The target is a GAF domain-containing protein from Burkholderiales.

Target sequence: MPPSHEFMSELRAAADVLAGPEGLTRYRQLVAEALYRRFQCSMASLWLLREAPAGRFLECVAAFSENPELNAAGTELHEKDFQVYFDTLIRTKVYNSPDAQEDPHLAGLKDSYLLPQGVRALLDVAFQINGQPLGVLCIEQRETPRIWSKVDEVDLRNAASVIGISIARHRNDEQQTSVA

Starting antibody Fv, with heavy chain (HC) and light chain (LC) each numbered sequentially: VH: QVQLVQSGGEVKKPGASVKVSCKASGYTFDSFYLSWVRQAPGQGLEWMGWILYGSGDTNYEQKFQGRVTMTTDTSTGTAYMELRSLTSDDTAVYYCAREKKFLGTSLNGRIMEVWGQGTTVTVSS VL: DIQLTQSPDSLAVSLGERATINCKSSQSLLDKYGKRNLLAWYQQKPGQPPKLLIYWASTRASGVPDRFSGSGSGTDFTLTISSLQAEDVAVYYCQQYLQLPRTFGGGTKVDIK

Predicted complex (target, then binder):
Amino acid sequence: MPPSHEFMSELRAAADVLAGPEGLTRYRQLVAEALYRRFQCSMASLWLLREAPAGRFLECVAAFSENPELNAAGTELHEKDFQVYFDTLIRTKVYNSPDAQEDPHLAGLKDSYLLPQGVRALLDVAFQINGQPLGVLCIEQRETPRIWSKVDEVDLRNAASVIGISIARHRNDEQQTSVA
Amino acid sequence: QVQLVQSGGEVKKPGASVKVSCKASGYTFDSFYLSWVRQAPGQGLEWMGWILYGSGDTNYEQKFQGRVTMTTDTSTGTAYMELRSLTSDDTAVYYCAREKKFLGTSLNGRIMEVWGQGTTVTVSS
Amino acid sequence: DIQLTQSPDSLAVSLGERATINCKSSQSLLDKYGKRNLLAWYQQKPGQPPKLLIYWASTRASGVPDRFSGSGSGTDFTLTISSLQAEDVAVYYCQQYLQLPRTFGGGTKVDIK
Repeated sequence: MPPSHEFMSELRAAADVLAGPEGLTRYRQLVAEALYRRFQCSMASLWLLREAPAGRFLECVAAFSENPELNAAGTELHEKDFQVYFDTLIRTKVYNSPDAQEDPHLAGLKDSYLLPQGVRALLDVAFQINGQPLGVLCIEQRETPRIWSKVDEVDLRNAASVIGISIARHRNDEQQTSVA
Repeated sequence: QVQLVQSGGEVKKPGASVKVSCKASGYTFDSFYLSWVRQAPGQGLEWMGWILYGSGDTNYEQKFQGRVTMTTDTSTGTAYMELRSLTSDDTAVYYCAREKKFLGTSLNGRIMEVWGQGTTVTVSS
Repeated sequence: DIQLTQSPDSLAVSLGERATINCKSSQSLLDKYGKRNLLAWYQQKPGQPPKLLIYWASTRASGVPDRFSGSGSGTDFTLTISSLQAEDVAVYYCQQYLQLPRTFGGGTKVDIK
């Protein structure tokens, strides 16, 4: 398990790809891989908050999974199916579930996601870009419950901040070079 | 809204190889399962395999194992399917299709929702 | 491998009449939790790629008209077009997504009588 400073250094270095073609796509995948290594989890993933006429949903846009058959890429999780989780995450920015399949706030996802994916624990944090809440960073443990430490929560929240700052700084630097 | 745009049609001789490209457009998706499906003239649909865009993990249908290679280039947003040692039986339209998982499905419960326009490959002497 | 057998191979139906297409699977398509049948229906018009119509055997994909409905469970499935329109002339395929490899039915060509 990499130390926190090594993890944060890896995330900052990953931001270098943002300047290149398809940079955001490459960056999201590098972030998922760094999370996977830091937390030694079963899967790490990045989800974007989307809106549709039927309501809001989270869409998995990047993930790294120990089992490629269980990668969550392209999965949609609709807010109406797990309202309490959404409320908690929006208000506190963190959702910590050491035994997700026994978590009453996640009951709406048990049959549809937790059981098929084998998820036993999860730690999620909200992230934003330019002050807009845009998504969730998620780490999941399969097969067994797992207690997430305070350091785990802090590192995941810091990752969310670094991602937002890196993208915002990149866009600000480009805007400063624009002259009419 | 995601669109998949494939490379143009090709005419090949027996024994040659073909490499078909598939590029996602619209808003960016970092990682998703992408299947390749082919359809011989006047025939049904045949699944060839999938690639996980981003990580590069693959799963090939047994019939194509050893003849097919699927790859991705995340710097251009493009996936590729290469089929080697072509015969006239490989004449078909080749499709890429993005898979999506709807809630309440099993481990393999991904469905092909968005399809490319197709690439015609003709193998003739 | 799961085999899917469609019937009939072709079907001619008058405008406004009902079209019925059957798909039989060599084994049950219920997921391991017994909740969903992992069968999809696709429409393919001439010169076009397949278009998803139905998933979970009976759920219409977004933007699909009400006249398309899917039913059935286990090994026996049906696609019904309640009032055939001119734009419904196509080949229709069932497809299982319970396991790899993904497999398709042989297709049913629907024409106007």

Every structure here, and every gain, loss or lack of change, is a computed estimate rather than a measurement.

What happens when HC R110S is combined with LC Y33F?

Prediction: This step is expected to hurt badly. HC R110 grazes target E69, while LC Y33 rests against target L115 and P116 and hydrogen-bonds to the L115 backbone. Without the positive charge and the tyrosine hydroxyl, no reliable binding pose emerges. Either substitution could be responsible.

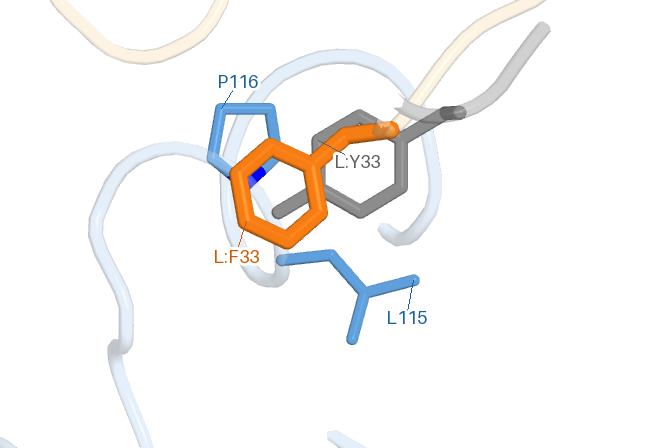
LC Y33F overlaid near target L115 and P116, with the old side chain gray, the new one orange and target residues blue. Here and below, any dashes link polar atoms that lie close in one sampled model; the discussion ignores those that don't recur across predictions.

How does HC G54D, in CDR-H2, fare?

Prediction: Expect it to hurt a great deal. The glycine only brushes target Q29, but with aspartate the antibody cannot be placed confidently. There may be little room here, or the loop may need glycine's backbone freedom.

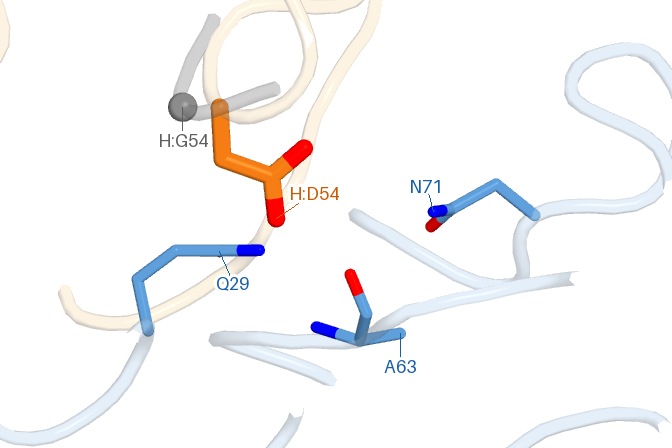
HC G54D overlaid near target Q29, A63 and N71.

What about LC G34S, in CDR-L1?

Prediction: It is expected to help, and becomes the current lead. Neither residue steadily touches the target. Elsewhere, HC L103 trades contact with target E76 for T75, and HC L107 loses target P116. These shifts do not clearly explain the gain.

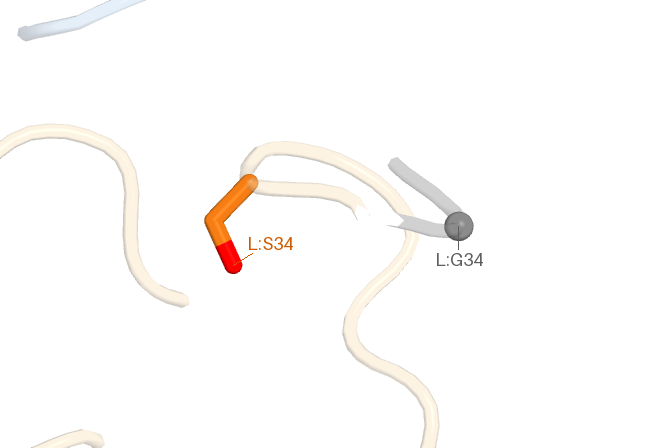
An overlay of LC G34S, with no target residue close enough to draw.

What follows from pairing HC L103I with LC Y33D?

Prediction: Against the current lead, the pair is expected to hurt severely. HC L103, in CDR-H3, nestles against target T75, L77 and F82, and LC Y33 covers target L115 and P116. The variant has no dependable pose. Isoleucine's different branching and the loss of the aromatic ring could each spoil the fit.

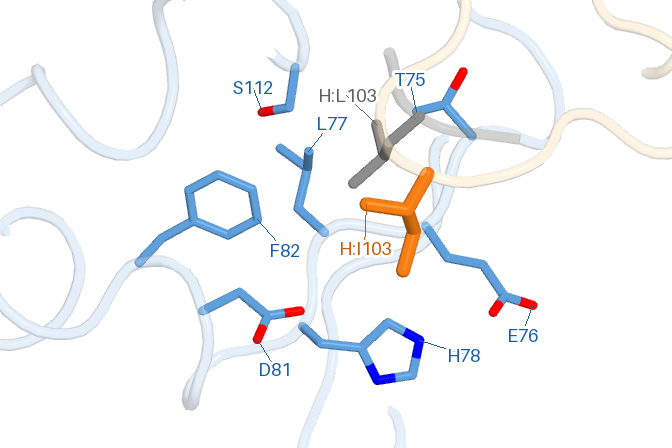
HC L103I overlaid near target T75, L77 and F82.

How do HC S31M and HC D57E do together?

Prediction: They are expected to hurt heavily. HC S31, in CDR-H1, makes a backbone-to-backbone hydrogen bond with target V61, and HC D57, in CDR-H2, leans on target P68. With both lengthened, the binding mode becomes uncertain. Methionine might crowd the backbone pairing, though it is not tested alone.

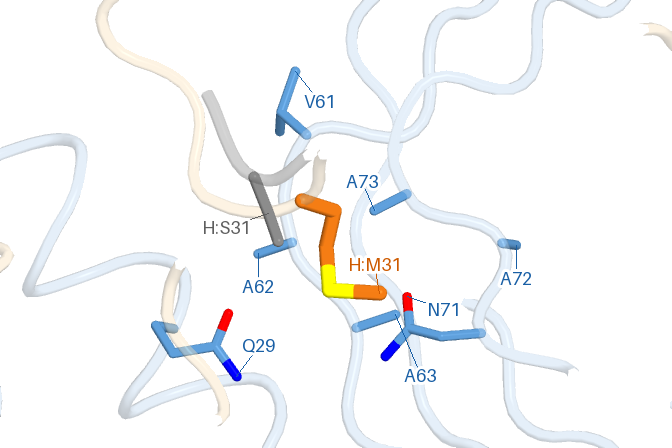
HC S31M overlaid near target V61, A62 and A63.

What if HC D30M comes with HC D57S?

Prediction: This step, too, is expected to hurt greatly. HC D30 touches target V61 and forms salt bridges with target R28 and R50, despite the nearby negative charge of target E59. Methionine cannot make those bridges, and serine offers target P68 less surface. No convincing complex forms.

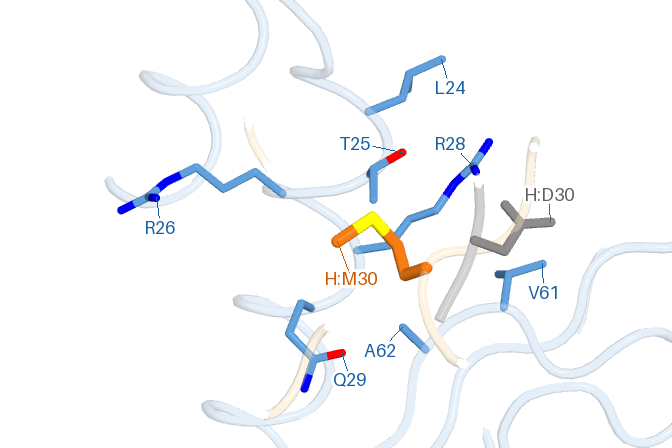
HC D30M overlaid near target R28 and V61.

What is the effect of HC Y33L with HC G104L?

Prediction: The two are expected to hurt sharply, leaving the pose unresolved. HC Y33 lies against target N71 and hydrogen-bonds to the backbone of target P68 and N71, which a leucine side chain cannot do. HC G104 pairs backbones with target S112, an approach that added bulk might obstruct.

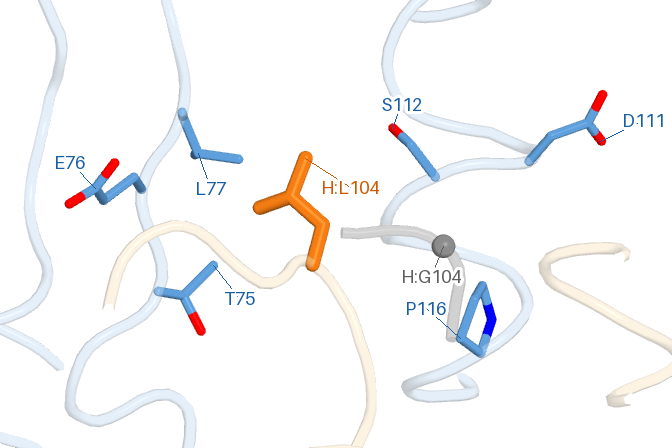
HC G104L overlaid near target D111, S112 and P116.

And HC Y33Q with HC G104Y?

Prediction: Again the step is expected to hurt badly, with no trustworthy pose. Glutamine can hydrogen-bond but lacks the ring that meets target N71, and tyrosine adds considerable bulk beside target S112. Their shares of the loss cannot be separated here.

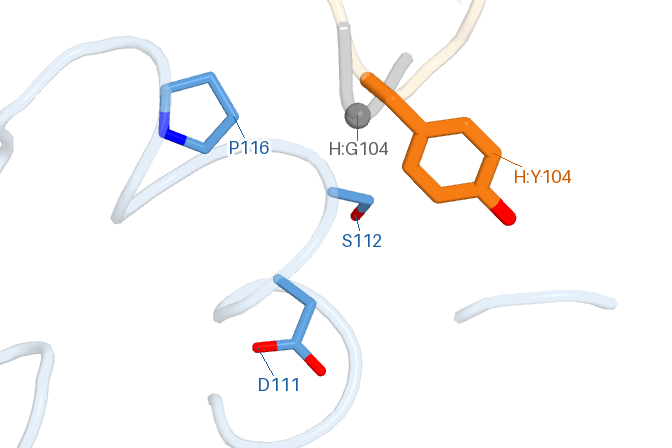
HC G104Y near target D111, S112 and P116.

Where does HC D30F plus HC G104E lead?

Prediction: It is expected to hurt substantially, and the placement is again unreliable. Phenylalanine removes the charge that pairs with target R28 and R50. Glutamate brings a negative charge to the backbone contact with target S112, near acidic target D111. Either change could be costly.

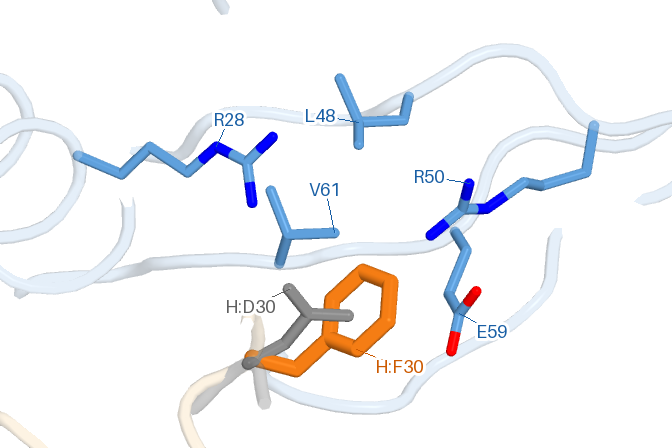
HC D30F near target R28, R50, E59 and V61.

What does HC Y33Q do alone?

Prediction: Even alone, it is expected to hurt severely, leaving no credible pose. A flexible amide apparently cannot replace the rigid ring and hydroxyl that engage target P68 and N71.

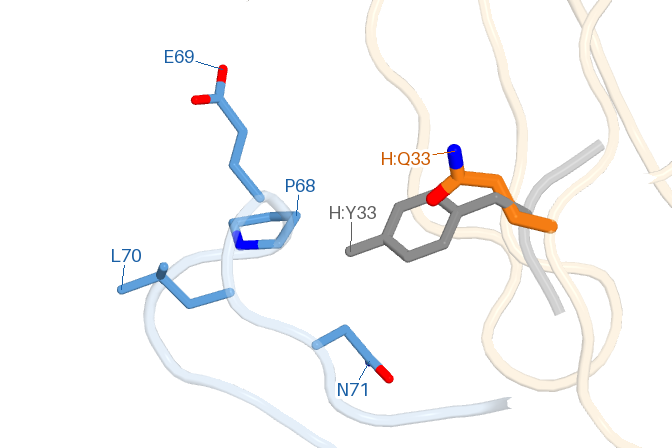
HC Y33Q near target P68, E69, L70 and N71.

And LC Y33D alone?

Prediction: This substitution is also expected to hurt a great deal. A short, charged side chain replaces the ring covering nonpolar target L115 and P116, and the pose becomes doubtful. That loss needs no contribution from HC L103I, its earlier partner.

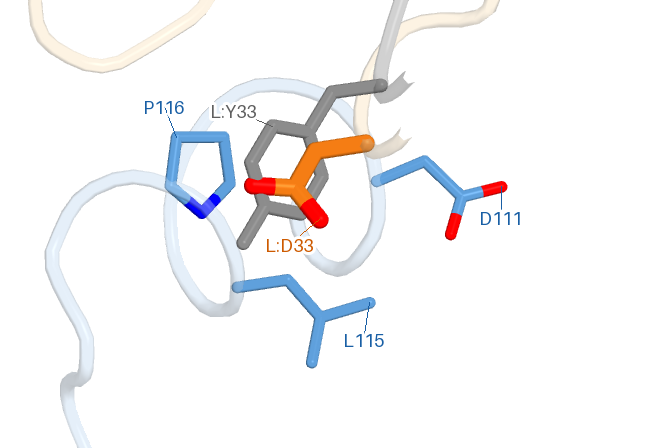
LC Y33D near target D111, L115 and P116.

What happens when HC F29G accompanies LC Y33D?

Prediction: Together they are expected to help, and both enter the current lead. HC F29 hydrogen-bonds through its backbone to target T25; glycine keeps that bond and adds one to target R28. LC D33 only skims target P116, while HC K100 gains a salt bridge with target E76. Since LC Y33D alone fares poorly, HC F29G makes the difference in this pairing, perhaps by letting CDR-H1 settle against the target helix.

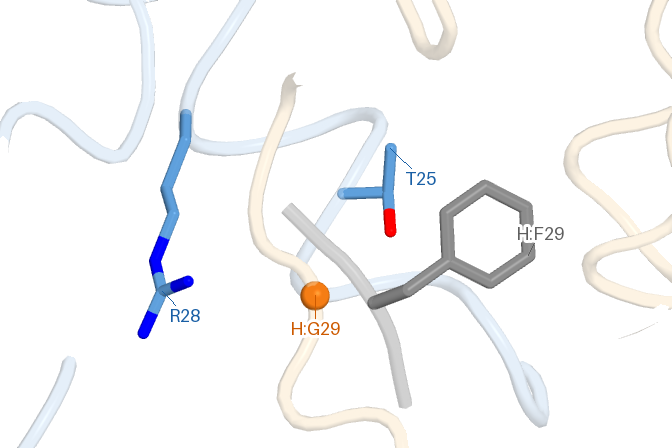
HC F29G near target T25 and R28.

How does the current lead respond to HC Y33S?

Prediction: The step is expected to hurt markedly, with no well-defined complex. Serine retains a hydroxyl but is probably too short to reach the backbone of target P68 and N71, and it offers no ring.

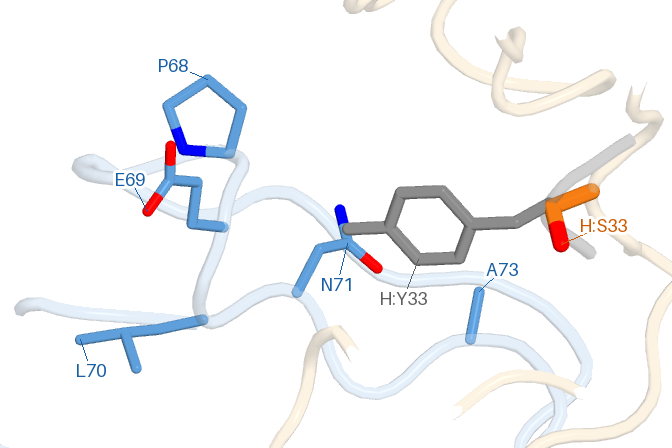
HC Y33S near target P68, N71 and A73.

What comes of HC D57E with HC K101G?

Prediction: This pair is expected to help and is carried forward. HC E57 keeps the contact with target P68. Where HC K101 merely brushes target G74, T75 and Q117, glycine forms backbone-to-backbone hydrogen bonds with target G74 and E76. HC F102 now meets target E76, and HC L103 gains a backbone bond to it, plus contact with target Y113. Removing the lysine plausibly lets CDR-H3 lie along the target strand, although neither substitution is isolated.

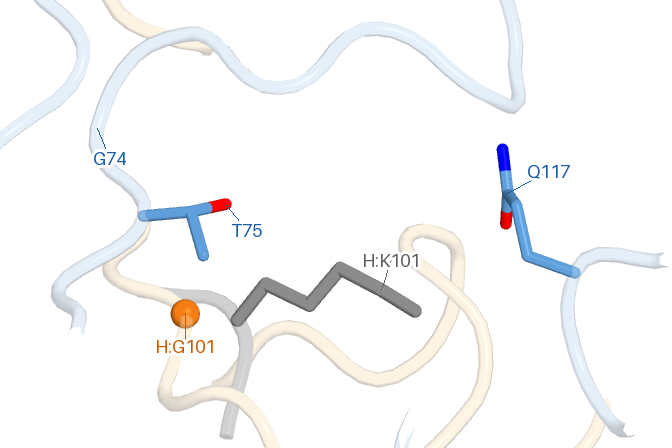
HC K101G near target G74, T75 and Q117.

What about HC Y33N with HC G54H?

Prediction: They are expected to hurt considerably, and no stable placement is found. Asparagine lacks tyrosine's reach toward target P68 and N71, while histidine adds a ring where glycine just skirts target T25 and Q29. Both positions have already proved sensitive to single substitutions.

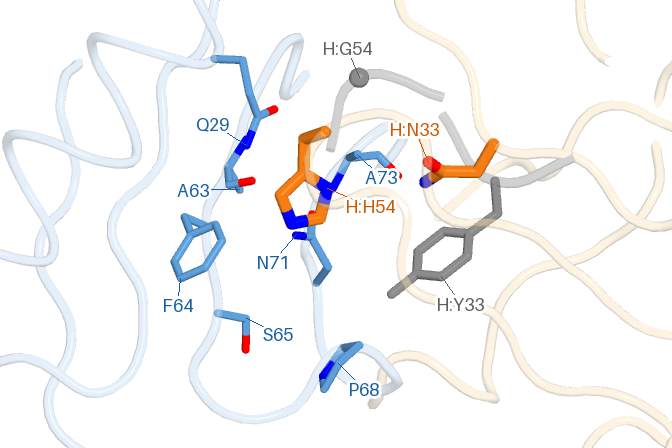
HC Y33N and HC G54H overlaid near target Q29, P68 and N71.

How do HC G29H and LC D33V fare?

Prediction: The step is expected to hurt greatly. Histidine keeps the backbone bonds to target T25 and R28 and adds contact with target E22 and L24. Valine touches target S112 and P116, whereas aspartate in the current lead meets L115 and P116. However, HC Y27 loses its bond to the target T25 backbone, HC T28 its backbone bond to target R28, and HC L103 its contact with target F82. Renewed bulk at HC 29 may displace its neighbors, but valine could also contribute.

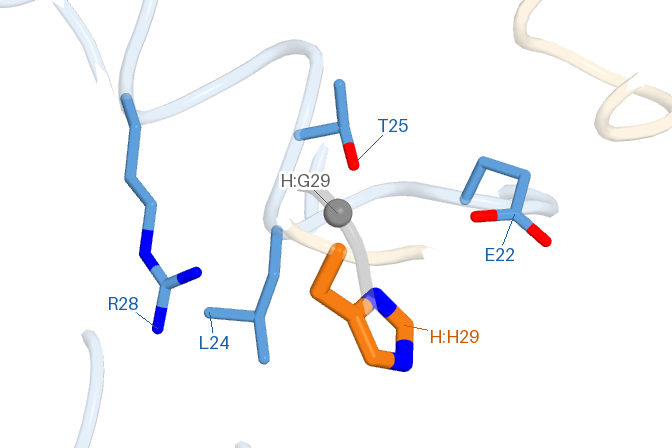
HC G29H near target E22, L24, T25 and R28.

Which design comes out best, and what does this target want?

The best carries HC F29G, D57E and K101G with LC Y33D and G34S. It has a confidently modelled interface and is predicted to be far better than the start.

Final sequence: VH: QVQLVQSGGEVKKPGASVKVSCKASGYTGDSFYLSWVRQAPGQGLEWMGWILYGSGETNYEQKFQGRVTMTTDTSTGTAYMELRSLTSDDTAVYYCAREKGFLGTSLNGRIMEVWGQGTTVTVSS VL: DIQLTQSPDSLAVSLGERATINCKSSQSLLDKDSKRNLLAWYQQKPGQPPKLLIYWASTRASGVPDRFSGSGSGTDFTLTISSLQAEDVAVYYCQQYLQLPRTFGGGTKVDIK

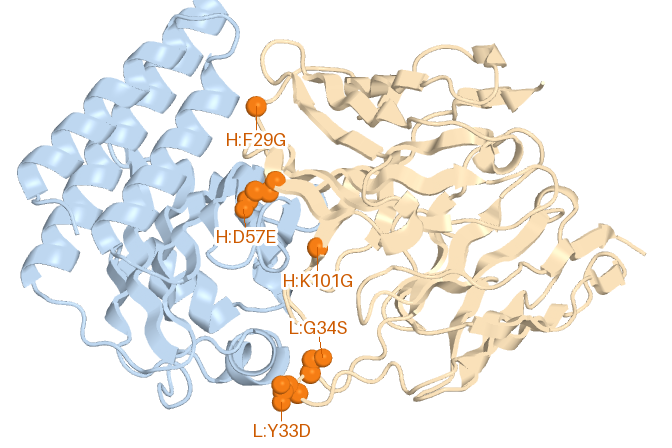
The final complex, with the target pale blue, the antibody pale orange and changed side chains as orange spheres.

The predictions favor loops that lie close enough to hydrogen-bond through their backbones: HC G29 with target T25 and R28, HC S31 with V61, HC G101 with G74 and E76, and HC G104 with S112. They also favor glycine at HC 54 and tyrosine at HC 33, whose ring and hydroxyl suit target P68 and N71.

The modelled interface pairs acidic HC D30 with target R28 and R50, and basic HC K100 with target E76. Nonpolar HC L103 fits against target L77, F82 and Y113, and HC L107 against target M43, L70 and Y113.

The predictions argue against shrinking HC Y33, neutralizing HC D30 or enlarging the interface glycines, though most of that evidence comes from paired substitutions. Context matters too: they favor aspartate at LC 33 only alongside glycine at HC 29.